Changes to a nanobody designed against a RelE family toxin

The target was a RelE family toxin of a type II toxin-antitoxin system from Desulfonatronovibrionaceae, possibly one domain of it.

Target sequence: MSLASWKIRFDRHAKKELLSLDRQGQADIWSYLLNRIAPAEDPRIYGDPLRKDLAGFWKYRVGSYRIIVEIRDQELVVLVVRVGNRKNVYGGH

Starting nanobody, numbered sequentially along the chain: QVQLVESGGGLVQAGGSLRLSCAASGFEGDYLVYWWYRQAPGKEREWVAAIVYDDGNTWYADSVKGRFTISRDNAKNTVYLQMNSLKPEDTAVYYCNVVKFDSDNWIEQYWGQGTQVTVSA

Predicted complex (target, then binder):
Amino acid sequence: MSLASWKIRFDRHAKKELLSLDRQGQADIWSYLLNRIAPAEDPRIYGDPLRKDLAGFWKYRVGSYRIIVEIRDQELVVLVVRVGNRKNVYGGH
Amino acid sequence: QVQLVESGGGLVQAGGSLRLSCAASGFEGDYLVYWWYRQAPGKEREWVAAIVYDDGNTWYADSVKGRFTISRDNAKNTVYLQMNSLKPEDTAVYYCNVVKFDSDNWIEQYWGQGTQVTVSA
């Protein structure tokens, strides 16, 4: 079985969140998504499942930042739905 | 038409220096991130340096920190990798890569054809 790279897409809100971060935050999140998540055999191994209102989503920790994703196995897609520091991501923004 | 062309590879003795260039054409869009990757025979391709084109922010793999420097020349639409204190283990084909968003917010990647760097003992 050939190894497939996961395709990454940003929800429009998450793209705005990424672009609003300082330069280091954007670089850290790009590096994490492209070099850790996209080439992973199973991107879930790097993250934690979320509960309650966000059940069915996963989070990744990148320093003080969090990335919230939906993982779609049939399409081999990681959809980024939120990006931000841990306070803002959990605060329901 | 999108194109990336690497140049500047060659043969050098350990301790020497090389400067790689990546000339880009045909790119439009926001938040272009240029990467240098390398791949030695029989090994996985690995990233070594990156630069955010618009603001010049950079980062490096631990194996090259302090020895390699990525930079840009916006007037020439070119990204450089200055490689100093080269070691035999730096021997690889070096690839330029660009990452961007498309119109549907998918991440797209583009690769050059690579340039060979060989470091002799």
């Amino acid at each position: 079985m050939s190894l497939a790279s996961w395709k990454i897409r940003f929800d429009r809100h998450a793209k705005k969140e990424l672009l609003s971060l300082d330069r280091q935050g954007q670089a850290d999140i790009w590096s994490y998504l492209l070099n850790r998540i996209a080439p992973a055999e199973d991107p879930r191994i790097y993250g934690d499942p979320l509960r309650k209102d966000l059940a069915g989503f996963w989070k990744y920790r990148v320093g003080s930042y969090r990335i919230i994703v939906e993982i779609r196995d049939q399409e081999l897609v990681v959809l980024v739905v939120r990006v931000g520091n841990r306070k803002n991501v959990y605060g329901g923004h | 038409q999108v194109q990336l062309v690497e140049s500047g590879g060659g043969l050098v003795q350990a301790g020497g220096s090389l400067r790689l260039s990546c000339a880009a054409s045909g790119f439009e869009g926001d938040y272009l991130v240029y990467w240098w990757y390398r791949q030695a025979p029989g090994k996985e391709r690995e990233w070594v340096a990156a630069i955010v084109y618009d603001d010049g922010n950079t980062w490096y793999a631990d194996s090259v920190k302090g020895r390699f420097t990525i930079s840009r020349d916006n007037a020439k639409n070119t990204v450089y990798l200055q490689m100093n204190s080269l070691k035999p283990e730096d021997t690889a084909v070096y690839y330029c890569n660009v990452v961007k968003f498309d119109s549907d917010n998918w991440i797209e990647q583009y690769w050059g054809q690579g340039t060979q760097v060989t470091v002799s003992a």

Every structure and every effect on binding that follows was computed rather than measured.

We began with p.Val33Asp in the binder's CDR1, where the valine only grazed the target's Trp30. The substitution was predicted to reduce affinity. No reliable pose emerged, perhaps because a charge was poorly accommodated beside that aromatic ring. The starting design remained our reference, the best design so far.

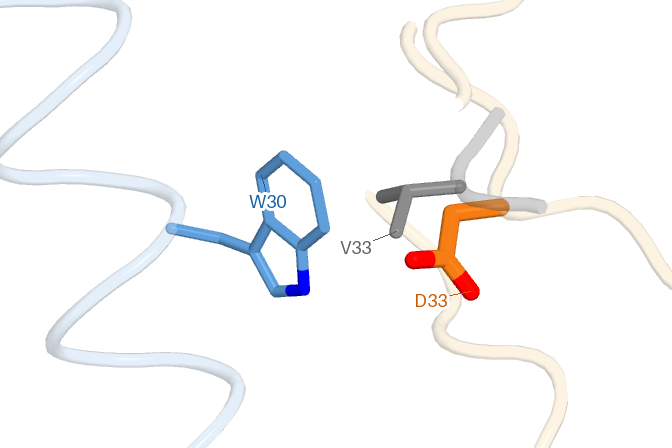
The p.Val33Asp variant laid onto the earlier pose near Trp30, with the old side chain gray, the new one orange and the target blue. Throughout, dashed lines are the polar contacts of just the one model drawn; a bond that most other predictions lack is treated as absent in the text.

Next came p.Tyr31Phe, also in CDR1, at a tyrosine resting against the target's Leu19. With this change, the binder was expected to hold the target more loosely. Only a hydroxyl had been removed, but without a trustworthy pose the contacts could not explain the loss. We kept the tyrosine.

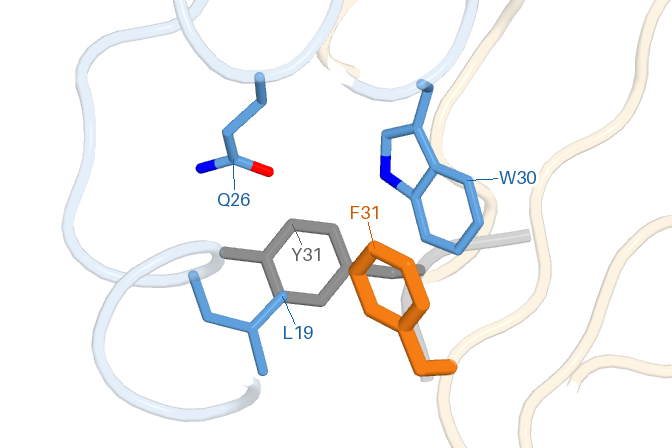
The p.Tyr31Phe change with target residues Leu19, Gln26 and Trp30.

The third trial took us to CDR2 with p.Val52Phe, where the valine had no consistent contact with the target. One would expect this variant to bind far more tightly than the reference. The phenylalanine lay against the target's Arg23 and Gln26, so a larger hydrophobic group probably reached a helix surface that valine could not. This became the reference.

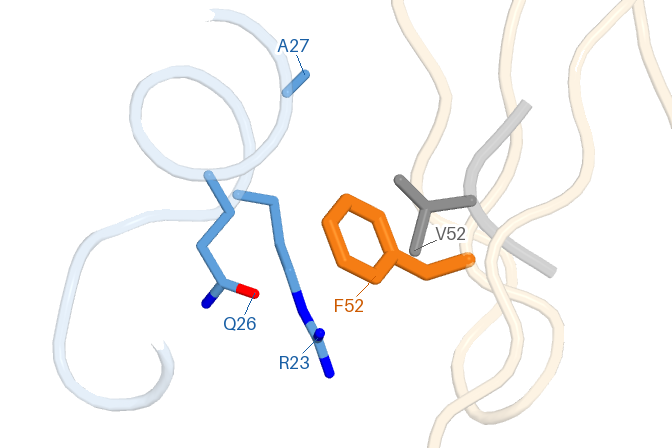
The p.Val52Phe change with target residues Arg23, Gln26 and Ala27.

At the same position, p.Phe52Gln replaced the ring lying on the target's Arg23 and Gln26. The substitution sharply reduced predicted affinity. Glutamine scarcely reached either residue, and although the binder's Asp55 now leaned on Arg23, its Asp54 lost a salt bridge to that arginine. A polar amide was apparently a poor cover for this patch, and phenylalanine stayed.

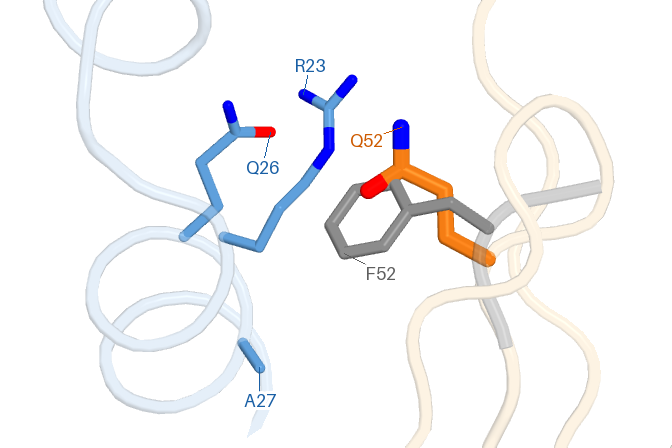
The p.Phe52Gln change with target residues Arg23, Gln26 and Ala27.

Then p.Asp54Glu lengthened the CDR2 acid that formed that salt bridge with the target's Arg23. With glutamate in place, the modelled binding was looser. The new side chain hardly met the arginine, suggesting that the bridge depended on geometry as well as charge. We retained the aspartate.

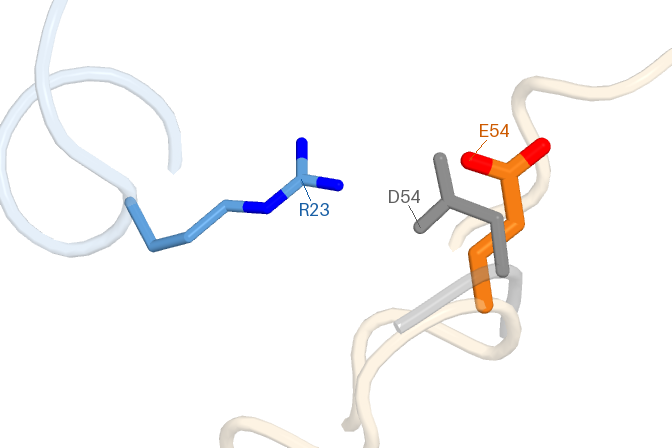
The p.Asp54Glu change with target residue Arg23.

Further along CDR2 came p.Asn57Phe, at an asparagine that sat against the target's Arg23. We would expect this variant to bind more tightly than the reference. The ring contacted both Arg23 and Gln24, probably covering more of the helix. The binder's Val33 and Phe52 also settled against target Trp30, while its Trp47 traded a hydrogen bond to Ser31 for contact with Asn35. We carried this change forward.

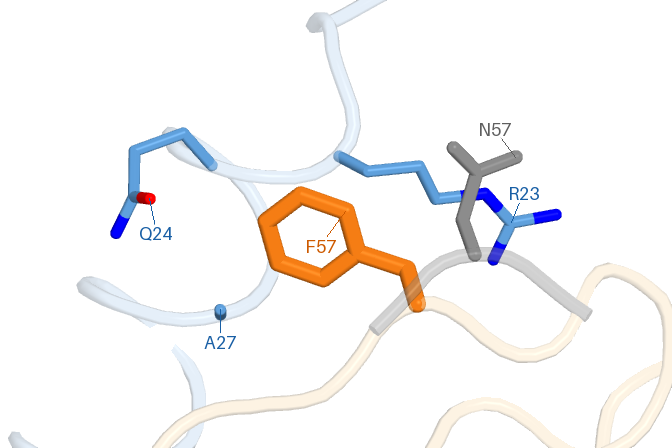
The p.Asn57Phe change with target residues Arg23, Gln24 and Ala27.

In CDR3, p.Asp102Asn removed the charge from a residue with no lasting target contact. The substitution was computed to be neutral for affinity. Asparagine made no stable contact either, so there was presumably little to gain or lose, and the reference stood.

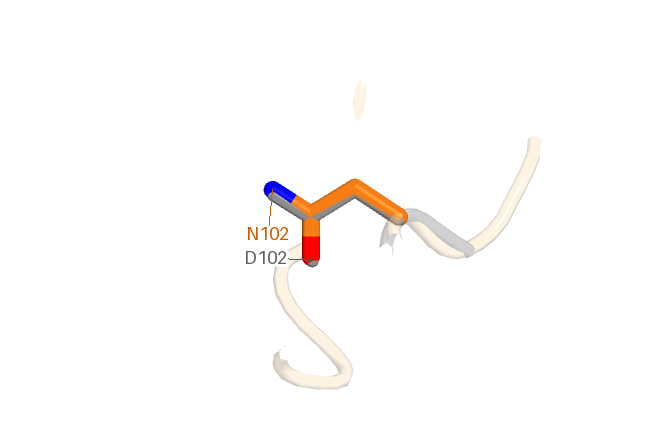
The p.Asp102Asn change, with no target residue close enough to be drawn.

We returned to CDR2 for p.Phe52Ile, where the ring now touched the target's Arg23, Gln26, Ala27 and Trp30. With isoleucine there, the binder was predicted to bind much as before. Only the Arg23 contact survived, which suggested that sufficient hydrophobic bulk mattered more than aromaticity, at least with the binder's Phe57 present. We stayed with phenylalanine.

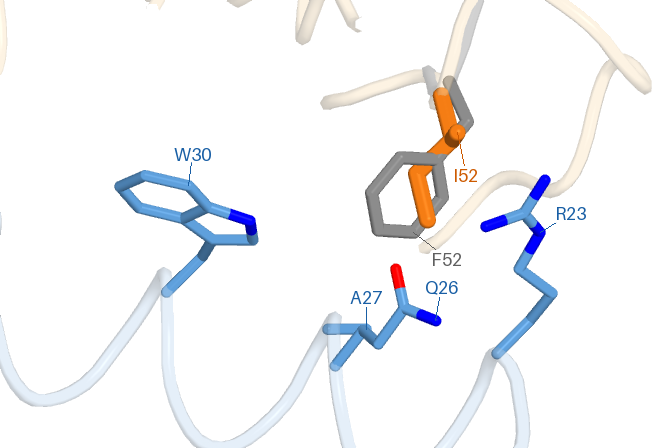
The p.Phe52Ile change with target residues Arg23, Gln26, Ala27 and Trp30.

The next trial was p.Asn105Asp in CDR3. The asparagine lay against the target's Phe10, paired with it through a backbone hydrogen bond, and also hydrogen-bonded to Lys15. One would expect this variant to bind about as tightly as the reference. Aspartate kept the backbone bond and formed salt bridges with target Arg12 and Lys15, but these may have only repaid the cost of displacing water from the charges. The reference was unchanged.

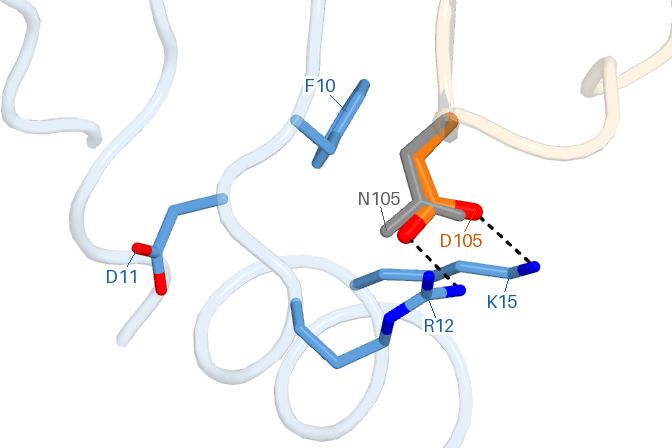
The p.Asn105Asp change with target residues Phe10, Arg12 and Lys15.

Two residues along, p.Ile107Val shortened a side chain touching the target's Ile8, Phe10 and Trp30, at a position whose backbone bonded to that of Ile8. The substitution was predicted to enhance affinity. Valine preserved all those contacts, while the binder's Val33 drew away from Trp30. The smaller group may have fitted more comfortably, although the contacts did not explain the gain. This was our new reference.

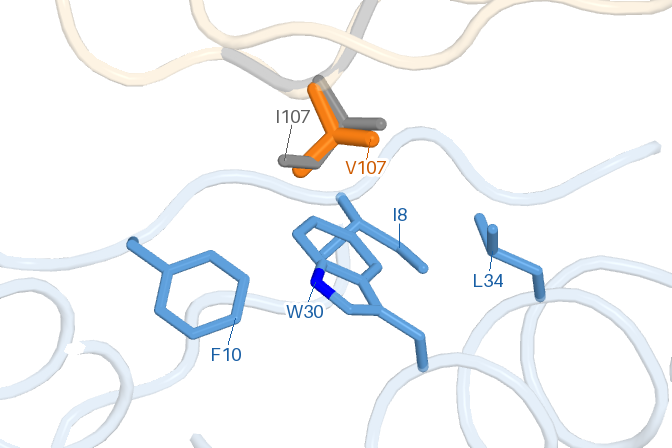
The p.Ile107Val change with target residues Ile8, Phe10, Trp30 and Leu34.

Still in CDR3, p.Phe101His altered a ring nestled against the target's Phe10, Lys15 and Trp30. With this change, the binder was expected to bind far more loosely. Histidine touched the same three residues, so the likely problem was chemistry: a smaller, polar ring suited those aromatic neighbours poorly. We kept phenylalanine.

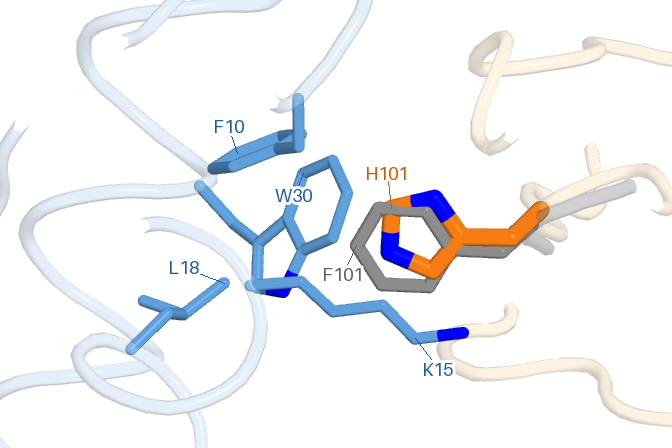
The p.Phe101His change with target residues Phe10, Lys15, Leu18 and Trp30.

With p.Asn105Gly, we removed the CDR3 side chain that touched the target's Phe10 and hydrogen-bonded to Lys15. We would expect this variant to bind roughly as well as the reference. The backbone bond to Phe10 persisted, and the binder's Phe101 picked up target Leu18. The main chain seemed to be what counted here, and we left the asparagine in place.

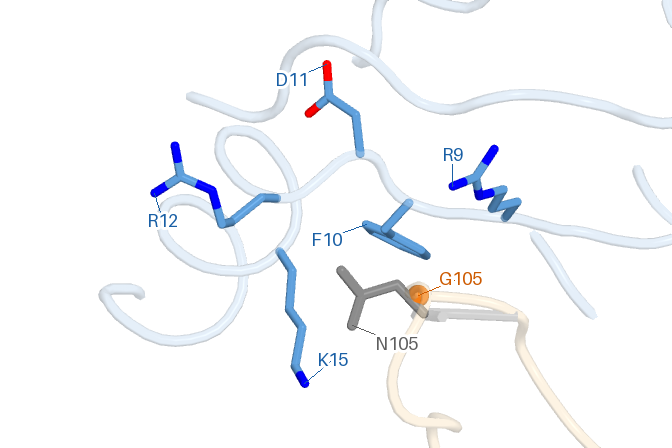
The p.Asn105Gly change with target residues Phe10, Arg12 and Lys15.

Back in CDR1 came p.Tyr31Asn. By now the tyrosine touched the target's Leu19 and Trp30 and hydrogen-bonded to Gln26 and Trp30. The substitution left predicted affinity about the same. Asparagine kept only the Leu19 contact, while the binder's Val33 regained Trp30. Those hydrogen bonds therefore looked dispensable in this design, and the earlier loss with phenylalanine remained unexplained. Tyrosine stayed.

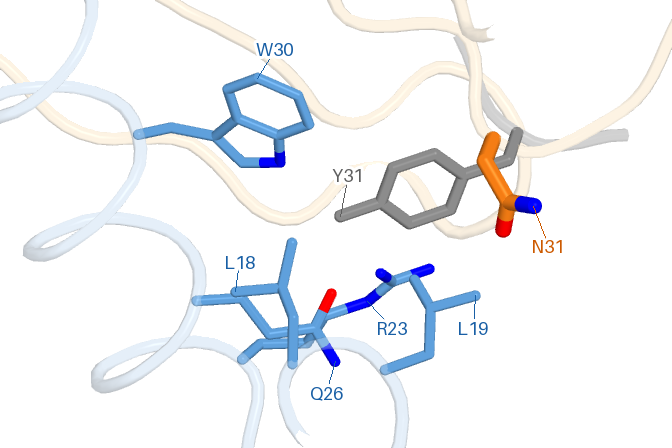
The p.Tyr31Asn change with target residues Leu19, Gln26 and Trp30.

Then came p.Val99Glu in CDR3, where the valine rested on the target's Trp30 and Leu34. With glutamate in place, the modelled binding was looser. It touched the same pair, probably putting a charge on an unwelcoming hydrophobic surface. The binder's Tyr31 also lost its Leu19 contact and both hydrogen bonds, and new contacts from binder residues Leu32, Asn105 and Gln109 did not make up the difference. We retained valine.

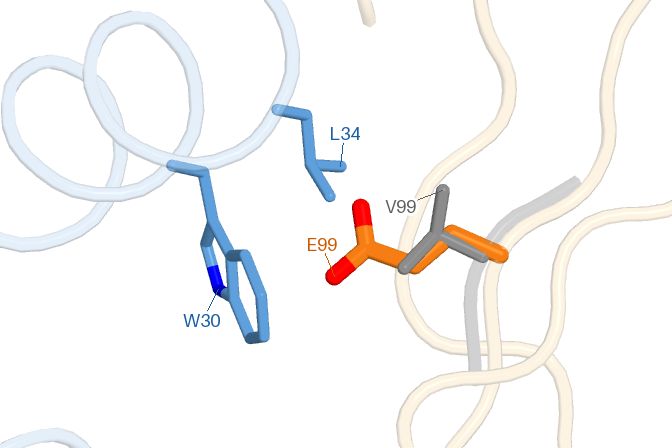
The p.Val99Glu change with target residues Trp30 and Leu34.

In CDR1, p.Val33Ile enlarged the valine that just brushed the target's Trp30. One would expect this variant to bind about as tightly as the reference. Isoleucine made fuller contact with Trp30 without evident benefit. The position appeared to accept either hydrophobic residue, though it had not accepted aspartate, and the reference stood.

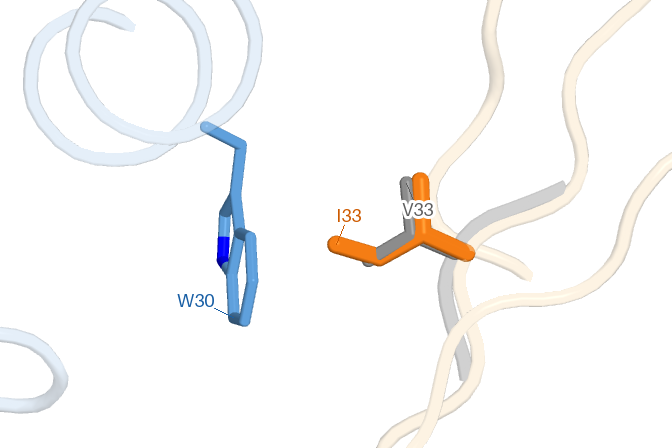
The p.Val33Ile change with target residue Trp30.

The trial of p.Asn105Phe put a ring in place of the CDR3 amide that met the target's Phe10 and Lys15. The substitution was computed to be neutral for affinity. Phenylalanine lay against target Phe10, Arg12 and Lys15, and the backbone bond held again. That bond, common to every residue tried here, probably explained the tolerance. We did not take up the change.

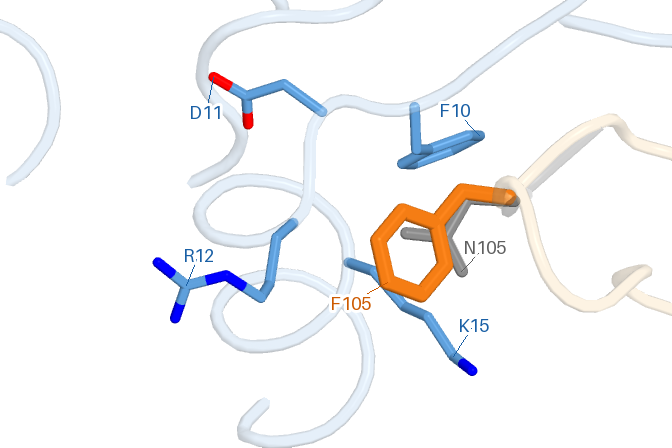
The p.Asn105Phe change with target residues Phe10, Arg12 and Lys15.

In CDR2, p.Phe52Leu replaced the ring spanning the target's Arg23, Gln26, Ala27 and Trp30. With leucine there, the binder was predicted to bind as before. Like isoleucine, it touched only Arg23, while the binder's Val33 reached Trp30 and its Phe57 reached Ala27. Those neighbours may have helped a medium-sized hydrophobic residue suffice. We kept phenylalanine.

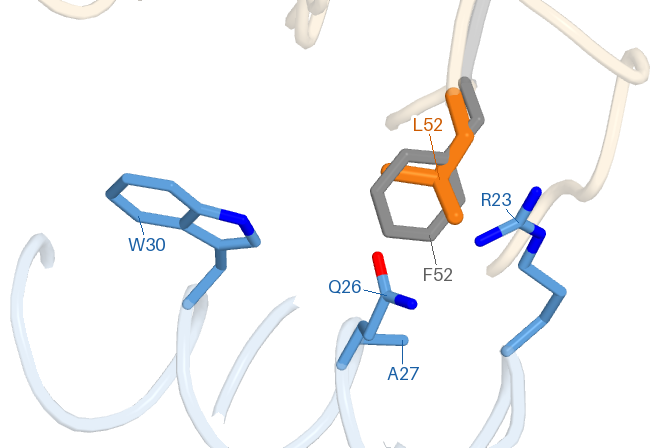
The p.Phe52Leu change with target residues Arg23, Gln26, Ala27 and Trp30.

We also tried p.Asp104Met in CDR3, where the contact with the target's Arg9 was a backbone hydrogen bond. We would expect this variant to bind about as tightly as the reference. Methionine preserved that bond, suggesting that the side chain contributed little, and the reference was unchanged.

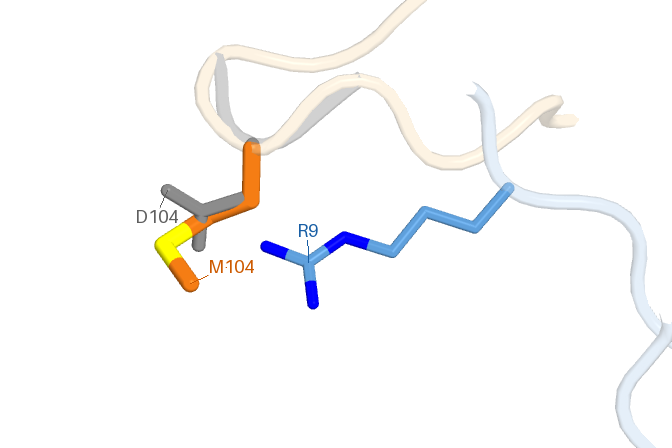
The p.Asp104Met change with target residue Arg9.

The best design thus carried p.Val52Phe, p.Asn57Phe and p.Ile107Val. Its interface was modelled with confidence, and it was predicted to bind far more tightly than the starting nanobody.

Final sequence: QVQLVESGGGLVQAGGSLRLSCAASGFEGDYLVYWWYRQAPGKEREWVAAIFYDDGFTWYADSVKGRFTISRDNAKNTVYLQMNSLKPEDTAVYYCNVVKFDSDNWVEQYWGQGTQVTVSA

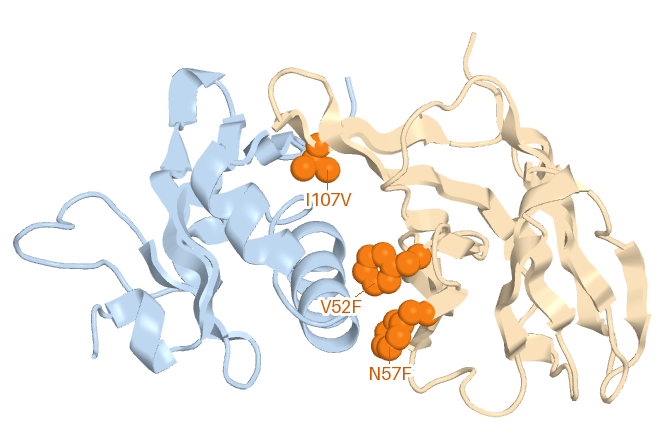
The final complex, with the target pale blue, the binder pale orange and the side chains that differ from the start as orange spheres.

So what did this target want? Around its Arg23, the predictions favored a hydrophobic residue larger than valine at binder position 52, phenylalanine at 57 and aspartate at 54. Against its Phe10, Trp30 and Leu34, they favored a nonpolar CDR3 surface: phenylalanine at 101, valine at 99, and valine over isoleucine at 107. Along the target strand from Ile8 to Phe10, binder positions 104, 105 and 107 supplied backbone hydrogen bonds, with side chain identity mattering little among the variants tried at 104 and 105. The binder's Trp35, Tyr37, Trp47, Asp55, Trp59 and Trp106 also made contacts, but were never varied.

The predictions argued against acids at binder positions 33 and 99, glutamine at 52, histidine at 101, the longer acid at 54 and, for unclear reasons, phenylalanine at 31. Above all, they favored well-fitted hydrophobic side chains on the target's helix and aromatic patch, with polar groups kept off those surfaces.